# A nanobody against a TIR domain-containing protein from Maleae

Target sequence: MYTPCSKYDVFLSFRGETRKGITDHLYCTLKDNKFNVFLDEDELTRGDAITEKLKQAIEGSRLAAIMFSKGYAESRWCLEELVEIMECRRTLGQLVFPIFYDVDPSDVRHQTGSFATAFKNHKQKFNEGVVRSWRNALNTAAGLSGEDFRVTDG

Starting nanobody, numbered sequentially along the chain: QVQLQESGGGLVQAGGSLRLSCAASGSISSFNFMGWYRQAPGKQRELLASIFSGGNTLYADSVKDRFTISRDNAKNTVYLQINSLKPEDTAVYYCNSFKFSRGPPAGNYWGQGTQVTVSS

Structure prediction before any mutation:
């Protein structure tokens, strides 16, 4: 399967809580192995909307790697980004690689545990259609083949 | 420590094919990534094909129609099938793997390389 006109090998989706730790470590490792990697540190200053540059980076990536952490779903930005990633998977055949960093894949799939708390808040702030799109994206992503980092993973 | 050993290189005529093998001293199912690179004299090492622990594969645009990466977890071996070879494919081919850990350093391992020479 081929993606047309790719600018990046890997797009990294993550919550800021992991930026200085595991996500930075992954980024440096991929760069050292000659992957062309997108990691947009400036998006935190733009508020809640996906910028055109971010959308283009997602569309122009061969693979999207998603660092699911306990706080991932707390961020509307992360959830909007995930929706765009899953749409690109559906329409462009983009590969998606979930990484479950100290979270149970079933909690991501069903929005339980720490994900339940995030969605309790979201249901109070956002309309049902938006919340459903976020839940569907998480459910679909959690069912894909990926990497499960547990506390005992060395 | 994990050791990687490439094999299957050699001299081949243009239009021919080779199957490169990368045997690992440990279980390859524990690696996040395995990939094939090549380096021609005077050029930078380039990534050709990747296979992630989940089975997803990526290819460089220059080789995506001609090269295929695969793995056999039971044999701890990753393969690169290289078809429709051209003189410009002449290079040393390297296998790489890494096991990403929760903190630095990542386990990052390289083989010694196998020479592929394509005659016109």
């Amino acid at each position: 399967m081929y993606t047309p006109c790719s600018k990046y090998d890997v797009f990294l989706s993550f919550r800021g809580e992991t930026r200085k730790g595991i996500t930075d470590h992954l980024y440096c490792t991929l760069k050292d192995n000659k992957f062309n990697v997108f990691l947009d540190e400036d998006e935190l200053t733009r508020g809640d909307a996906i910028t055109e540059k971010l959308k283009q980076a997602i569309e122009g990536s061969r693979l999207a790697a998603i660092m699911f952490s306990k706080g991932y779903a707390e961020s509307r930005w992360c959830l909007e980004e995930l929706v765009e990633i899953m749409e690109c998977r559906r329409t462009l055949g983009q590969l998606v690689f979930p990484i479950f960093y100290d979270v149970d894949p079933s909690d991501v799939r069903h929005q339980t545990g720490s994900f339940a708390t995030a969605f309790k808040n979201h249901k109070q702030k956002f309309n049902e259609g938006v919340v459903r799109s976020w839940r569907n994206a998480l459910n679909t992503a959690a069912g894909l083949s990926g990497e499960d980092f547990r506390v005992t993973d060395g | 420590q994990v050791q990687l050993q490439e094999s299957g290189g050699g001299l081949v005529q243009a239009g021919g094919s080779l199957r490169l093998s990368c045997a690992a001293s440990g279980s390859i199912s524990s690696f996040n990534f395995m990939g094939w690179y090549r380096q021609a004299p005077g050029k930078q090492r380039e990534l050709l094909a990747s296979i992630f622990s989940g089975g997803n594969t990526l290819y460089a645009d220059s080789v995506k129609d001609r090269f295929t990466i695969s793995r056999d977890n039971a044999k701890n071996t990753v393969y690169l099938q290289i078809n429709s070879l051209k003189p410009e494919d002449t290079a040393v081919y390297y296998c790489n793997s890494f096991k990403f850990s929760r903190g630095p350093p990542a386990g990052n391992y390289w083989g010694q390389g196998t020479q592929v020479t394509v005659s016109s």

All structures and binding changes here are computational predictions, not observations.

## Trial 1

What happens with G54H in CDR2 and F98Q and F100S in CDR3?

Prediction: The modelled interaction gets far weaker, with no reliable binding pose. In the baseline, binder F98 rests on target T29 and N33, and F100 on target I22, H25, L26 and F149, while G54 only grazes the target. Replacing aromatic rings with polar groups plausibly strips away hydrophobic packing, but no single mutation can be blamed.

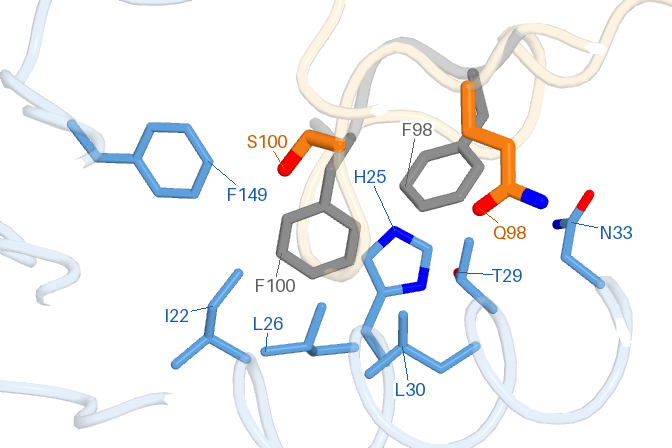
F100S and F98Q overlaid on the earlier pose near target H25, L26, T29 and F149, with old side chains gray, new ones orange and target residues blue. Here and below, any dashes link polar atoms that lie close in one sampled model; the text follows the consensus of the predictions, so the two can differ.

## Trial 2

What does F100S do alone?

Prediction: Predicted affinity falls sharply, and no dependable pose emerges. Serine is probably too small and polar to cover the largely hydrophobic patch around target L26 and F149. The starting design stays the baseline.

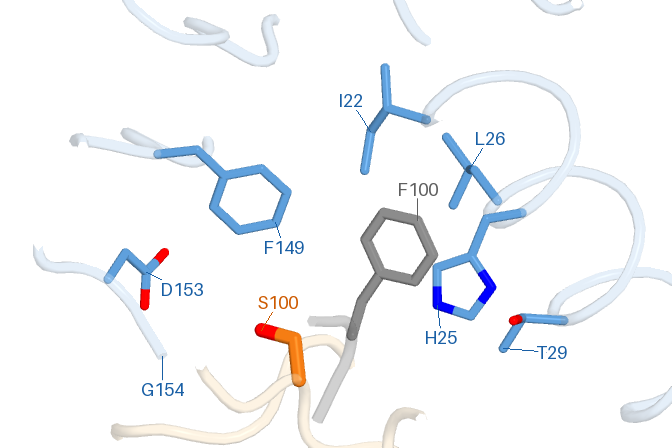
F100S overlaid on the earlier pose near target I22, H25, L26 and F149.

## Trial 3

How does N96G in CDR3 fare?

Prediction: Modelled binding is essentially unchanged, and the mutation is not kept. Binder N96 loses its hydrogen bond to target N33, while binder R102 gains one to the backbone of target F149. The lost bond seems dispensable, or is offset by the new one.

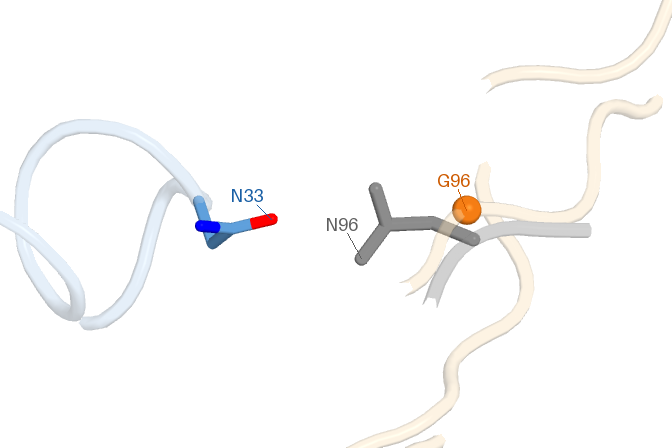
N96G beside target N33.

## Trial 4

What about L58A in CDR2 with R102G, P104V and N108D in CDR3?

Prediction: The calculation strongly disfavors this set and cannot place it reliably. In the baseline, binder L58 lies against target R62 and L63, R102 forms a salt bridge with target D102, P104 leans on target H25, and N108 brushes target N33. Lost packing, lost charge pairing or an altered loop could each contribute.

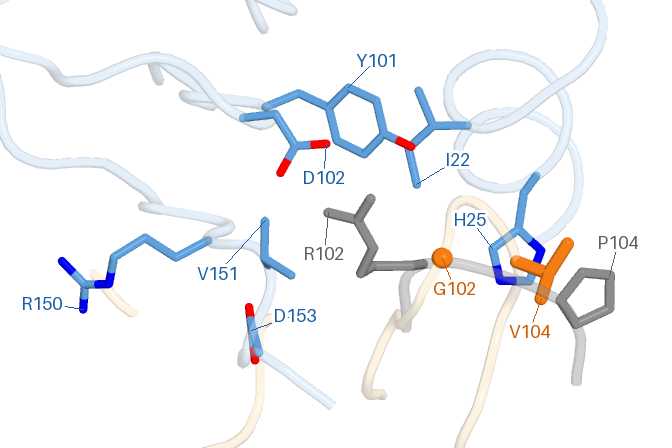
R102G and P104V overlaid on the earlier pose near target H25, Y101 and D102.

## Trial 5

What follows from F33L in CDR1, S53K in CDR2, and N96S and S101T in CDR3?

Prediction: Predicted affinity rises, and all four mutations enter the baseline. Binder K53 makes a salt bridge with target E147 where serine made a hydrogen bond, and L33 keeps the contact with target F35. S96 and T101 touch the target only lightly, and R102 gains a hydrogen bond to the target F149 backbone. Some packing disappears, including binder F52 on target F35. The new charge pair is a plausible source of the gain, though it is not tested alone.

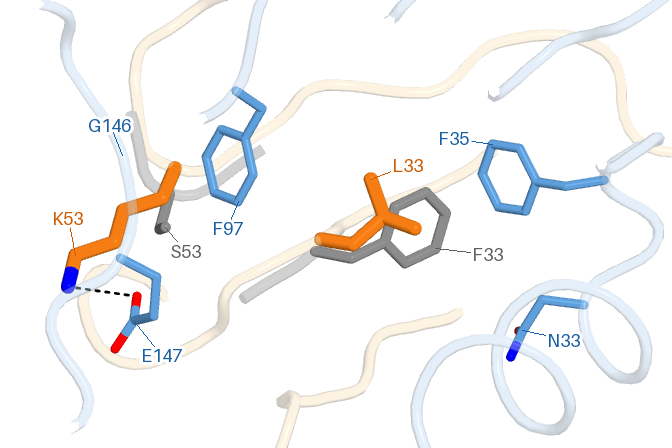
S53K and F33L with target F35 and E147.

## Trial 6

How do S50R and K53E in CDR2 combine with P104K?

Prediction: This variant is expected to be a much weaker binder, and its pose is uncertain. K53E puts a negative charge where the binder faces acidic target E147. The other mutations bring long, charged side chains to sites that sat snugly against target F35 and H25. Any of these could be responsible.

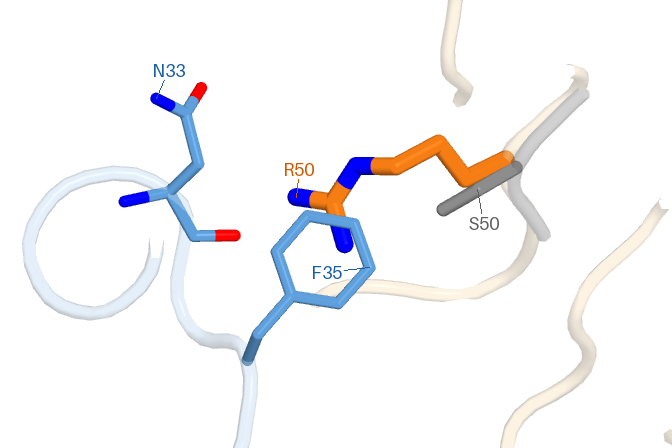
S50R overlaid on the earlier pose near target N33 and F35.

## Trial 7

What is the effect of P104V by itself?

Prediction: It is far inferior by the score, with no trustworthy pose. Valine is also nonpolar, so proline probably offers more than a surface for target H25: its ring may hold CDR3 in shape. This mutation could also account for the result of trial 4.

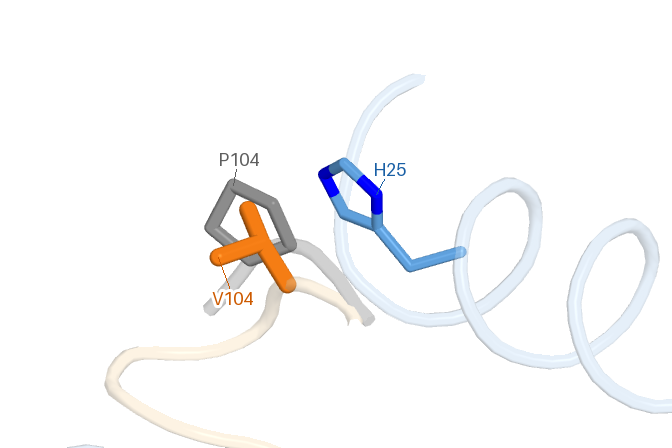
P104V beside target H25.

## Trial 8

What does F98E alone do?

Prediction: The modelled interaction gets much weaker, and the binder finds no settled position. Binder F98 lies against the target helix bearing T29 and N33. Glutamate removes that flat surface and would probably bury a charge without a partner.

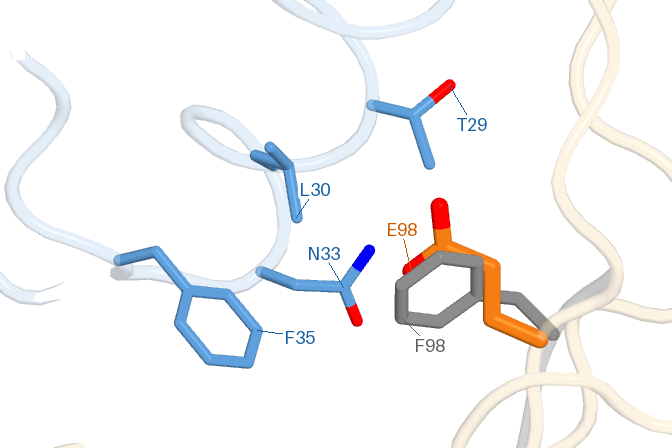
F98E overlaid on the earlier pose near target T29, L30, N33 and F35.

## Trial 9

How does the binder respond to L58D?

Prediction: Predicted affinity falls steeply, leaving no credible pose. Binder L58 nestles against target F35, R62 and L63. Although aspartate might pair with the arginine, the result suggests that this site needs nonpolar packing more than an opposite charge.

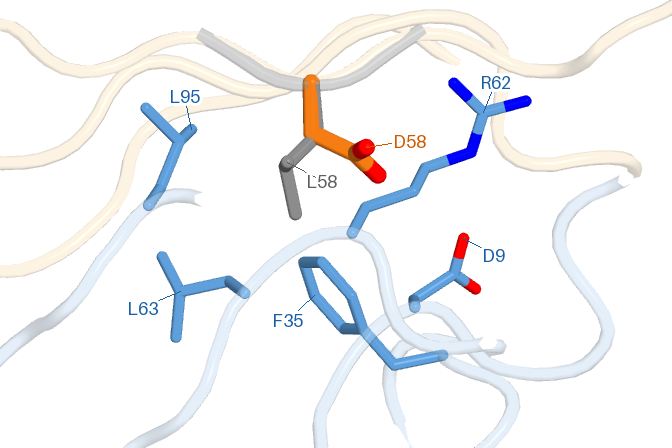
L58D overlaid on the earlier pose near target D9, F35, R62 and L63.

## Trial 10

What comes of S50E, L58E, F98T and R102Y together?

Prediction: The combination is heavily disfavored by the calculation, which yields no firm pose. The glutamates replace binder residues touching target F35, threonine removes the ring at 98, and tyrosine cannot keep the salt bridge to target D102. Their separate effects are unresolved.

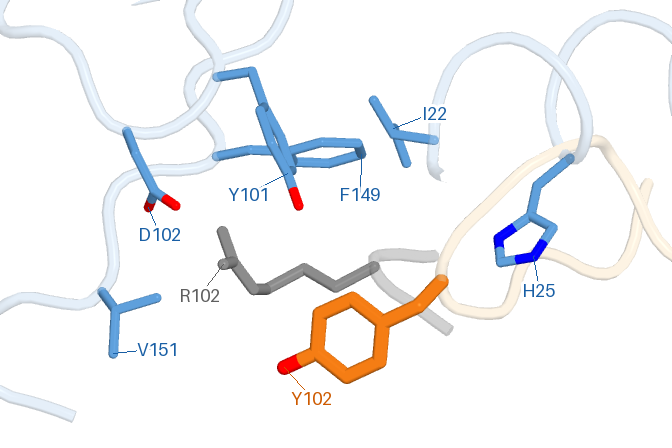
R102Y overlaid on the earlier pose near target D102, F149 and V151.

## Trial 11

What about F52L in CDR2 with T101W and P105T in CDR3?

Prediction: A far weaker binder is expected, without a reliable pose. In the baseline, binder F52 meets target L63, P105 meets target H25, and T101 skims target I22 and F149. Reduced packing, crowding by tryptophan and a looser loop are all possible causes.

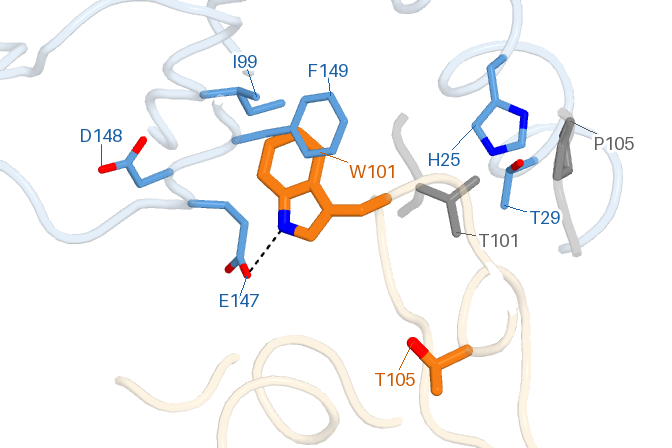
T101W and P105T overlaid on the earlier pose near target H25, T29 and F149.

## Trial 12

What does L33I change?

Prediction: The modelled interaction gets stronger, and I33 joins the baseline. Like leucine, isoleucine contacts target F35. Binder F52 now regains its own contact with that ring, and the binder R102 backbone hydrogen-bonds to target H25. Branching nearer the backbone may let neighboring side chains settle better.

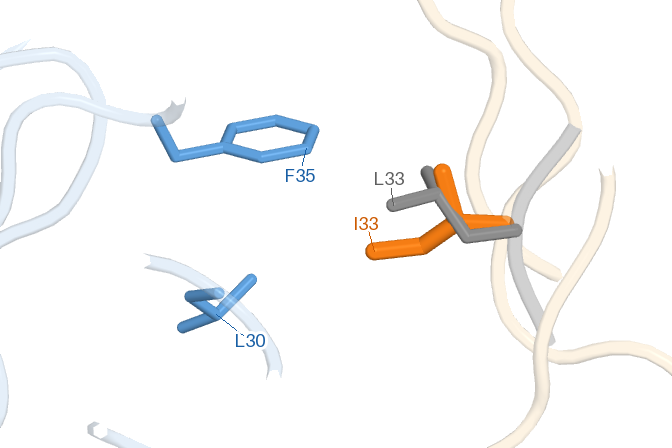
L33I with target L30 and F35.

## Trial 13

How do I33F, F98W, F100I and T101D fare?

Prediction: Predicted affinity falls a long way. Binder F33 still touches target F35. W98 adds a hydrogen bond to target N33 and reaches L30 but loses F35. I100 keeps target L26 and F149 while losing T29 and L30, and D101 makes only glancing contacts. Thinner packing may outweigh the added bond, though no mutation is isolated.

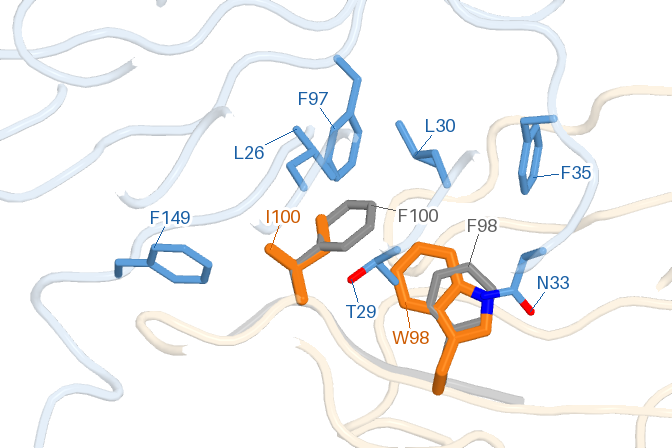
F100I and F98W among target L26, T29, L30, N33, F35 and F149.

## Trial 14

What results from N32S in CDR1, T57I in CDR2 and G103S in CDR3?

Prediction: The calculation strongly favors this set, which becomes the baseline. The mutated binder positions keep their contacts: 32 hydrogen-bonds to target E147, 57 grazes target L95, and the backbone at 103 bonds to target H25.

Elsewhere, binder K53 now also lies against target E147, and N56 meets target L63 and hydrogen-bonds to the V96 backbone. The binder R102 backbone loses its bond to target H25. CDR2 may be seated better, but the contacts do not show which mutation is responsible.

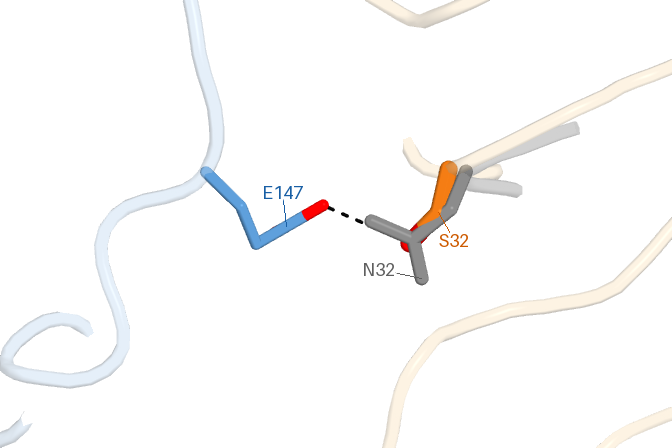
N32S beside target E147.

## Trial 15

What happens with I57T, F98Y, T101E and R102G?

Prediction: The modelled interaction gets weaker, so the baseline stands. Binder Y98 touches target L26 and T29 but gives up L30, N33 and F35. E101 loses the hydrogen bonds to target H25, and G102 loses the salt bridge to target D102 and the bond to the F149 backbone. T57 still grazes target L95. These losses probably outweigh new packing by binder K53 and F100, but cannot be ranked.

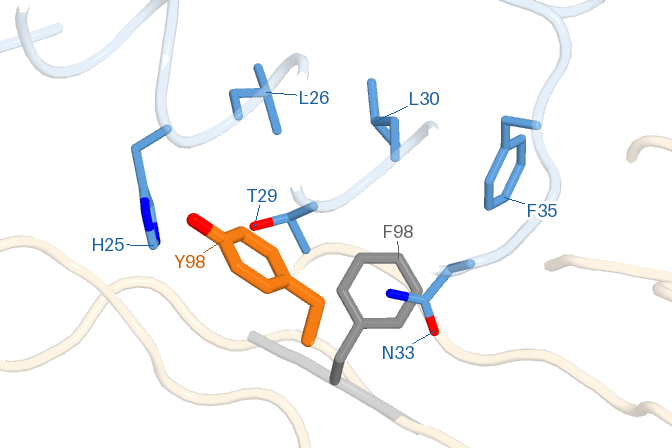
F98Y near target L26, T29, L30, N33 and F35.

## What does this target want from a binder?

The best design comes from trial 14 and is predicted to bind far more strongly than the start. It carries N32S, F33I, S53K, T57I, N96S, S101T and G103S, and its modelled interface is confident.

Final sequence: QVQLQESGGGLVQAGGSLRLSCAASGSISSFSIMGWYRQAPGKQRELLASIFKGGNILYADSVKDRFTISRDNAKNTVYLQINSLKPEDTAVYYCSSFKFTRSPPAGNYWGQGTQVTVSS

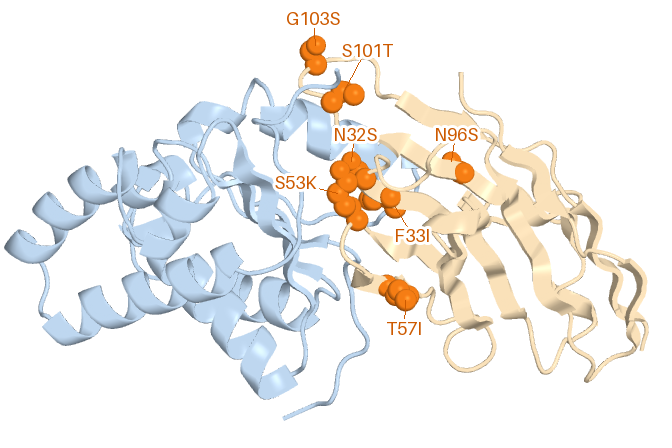
The final complex, target pale blue and binder pale orange, with side chains that differ from the start as orange spheres.

The predictions favor a hydrophobic center. Binder F98 and F100 cover the target helix around L26, T29 and L30, with F100 reaching F149. Binder I33, L47, F52 and L58 surround target F35, alongside the small S50. Single mutations support phenylalanine at 98 and 100, leucine at 58, proline at 104, and isoleucine over leucine at 33.

Around that center, the favored design matches charges: binder K53 with target E147, R102 with target D102, and framework D61 with target R62. Binder S32, Y37, N56, T101 and S103 add hydrogen bonds. None of these is tested alone, so the evidence for them is less direct. Position 96 appears to tolerate a small side chain.

The predictions argue against acidic residues at binder 58 or 98, a small polar residue at 100, and replacing the proline at 104.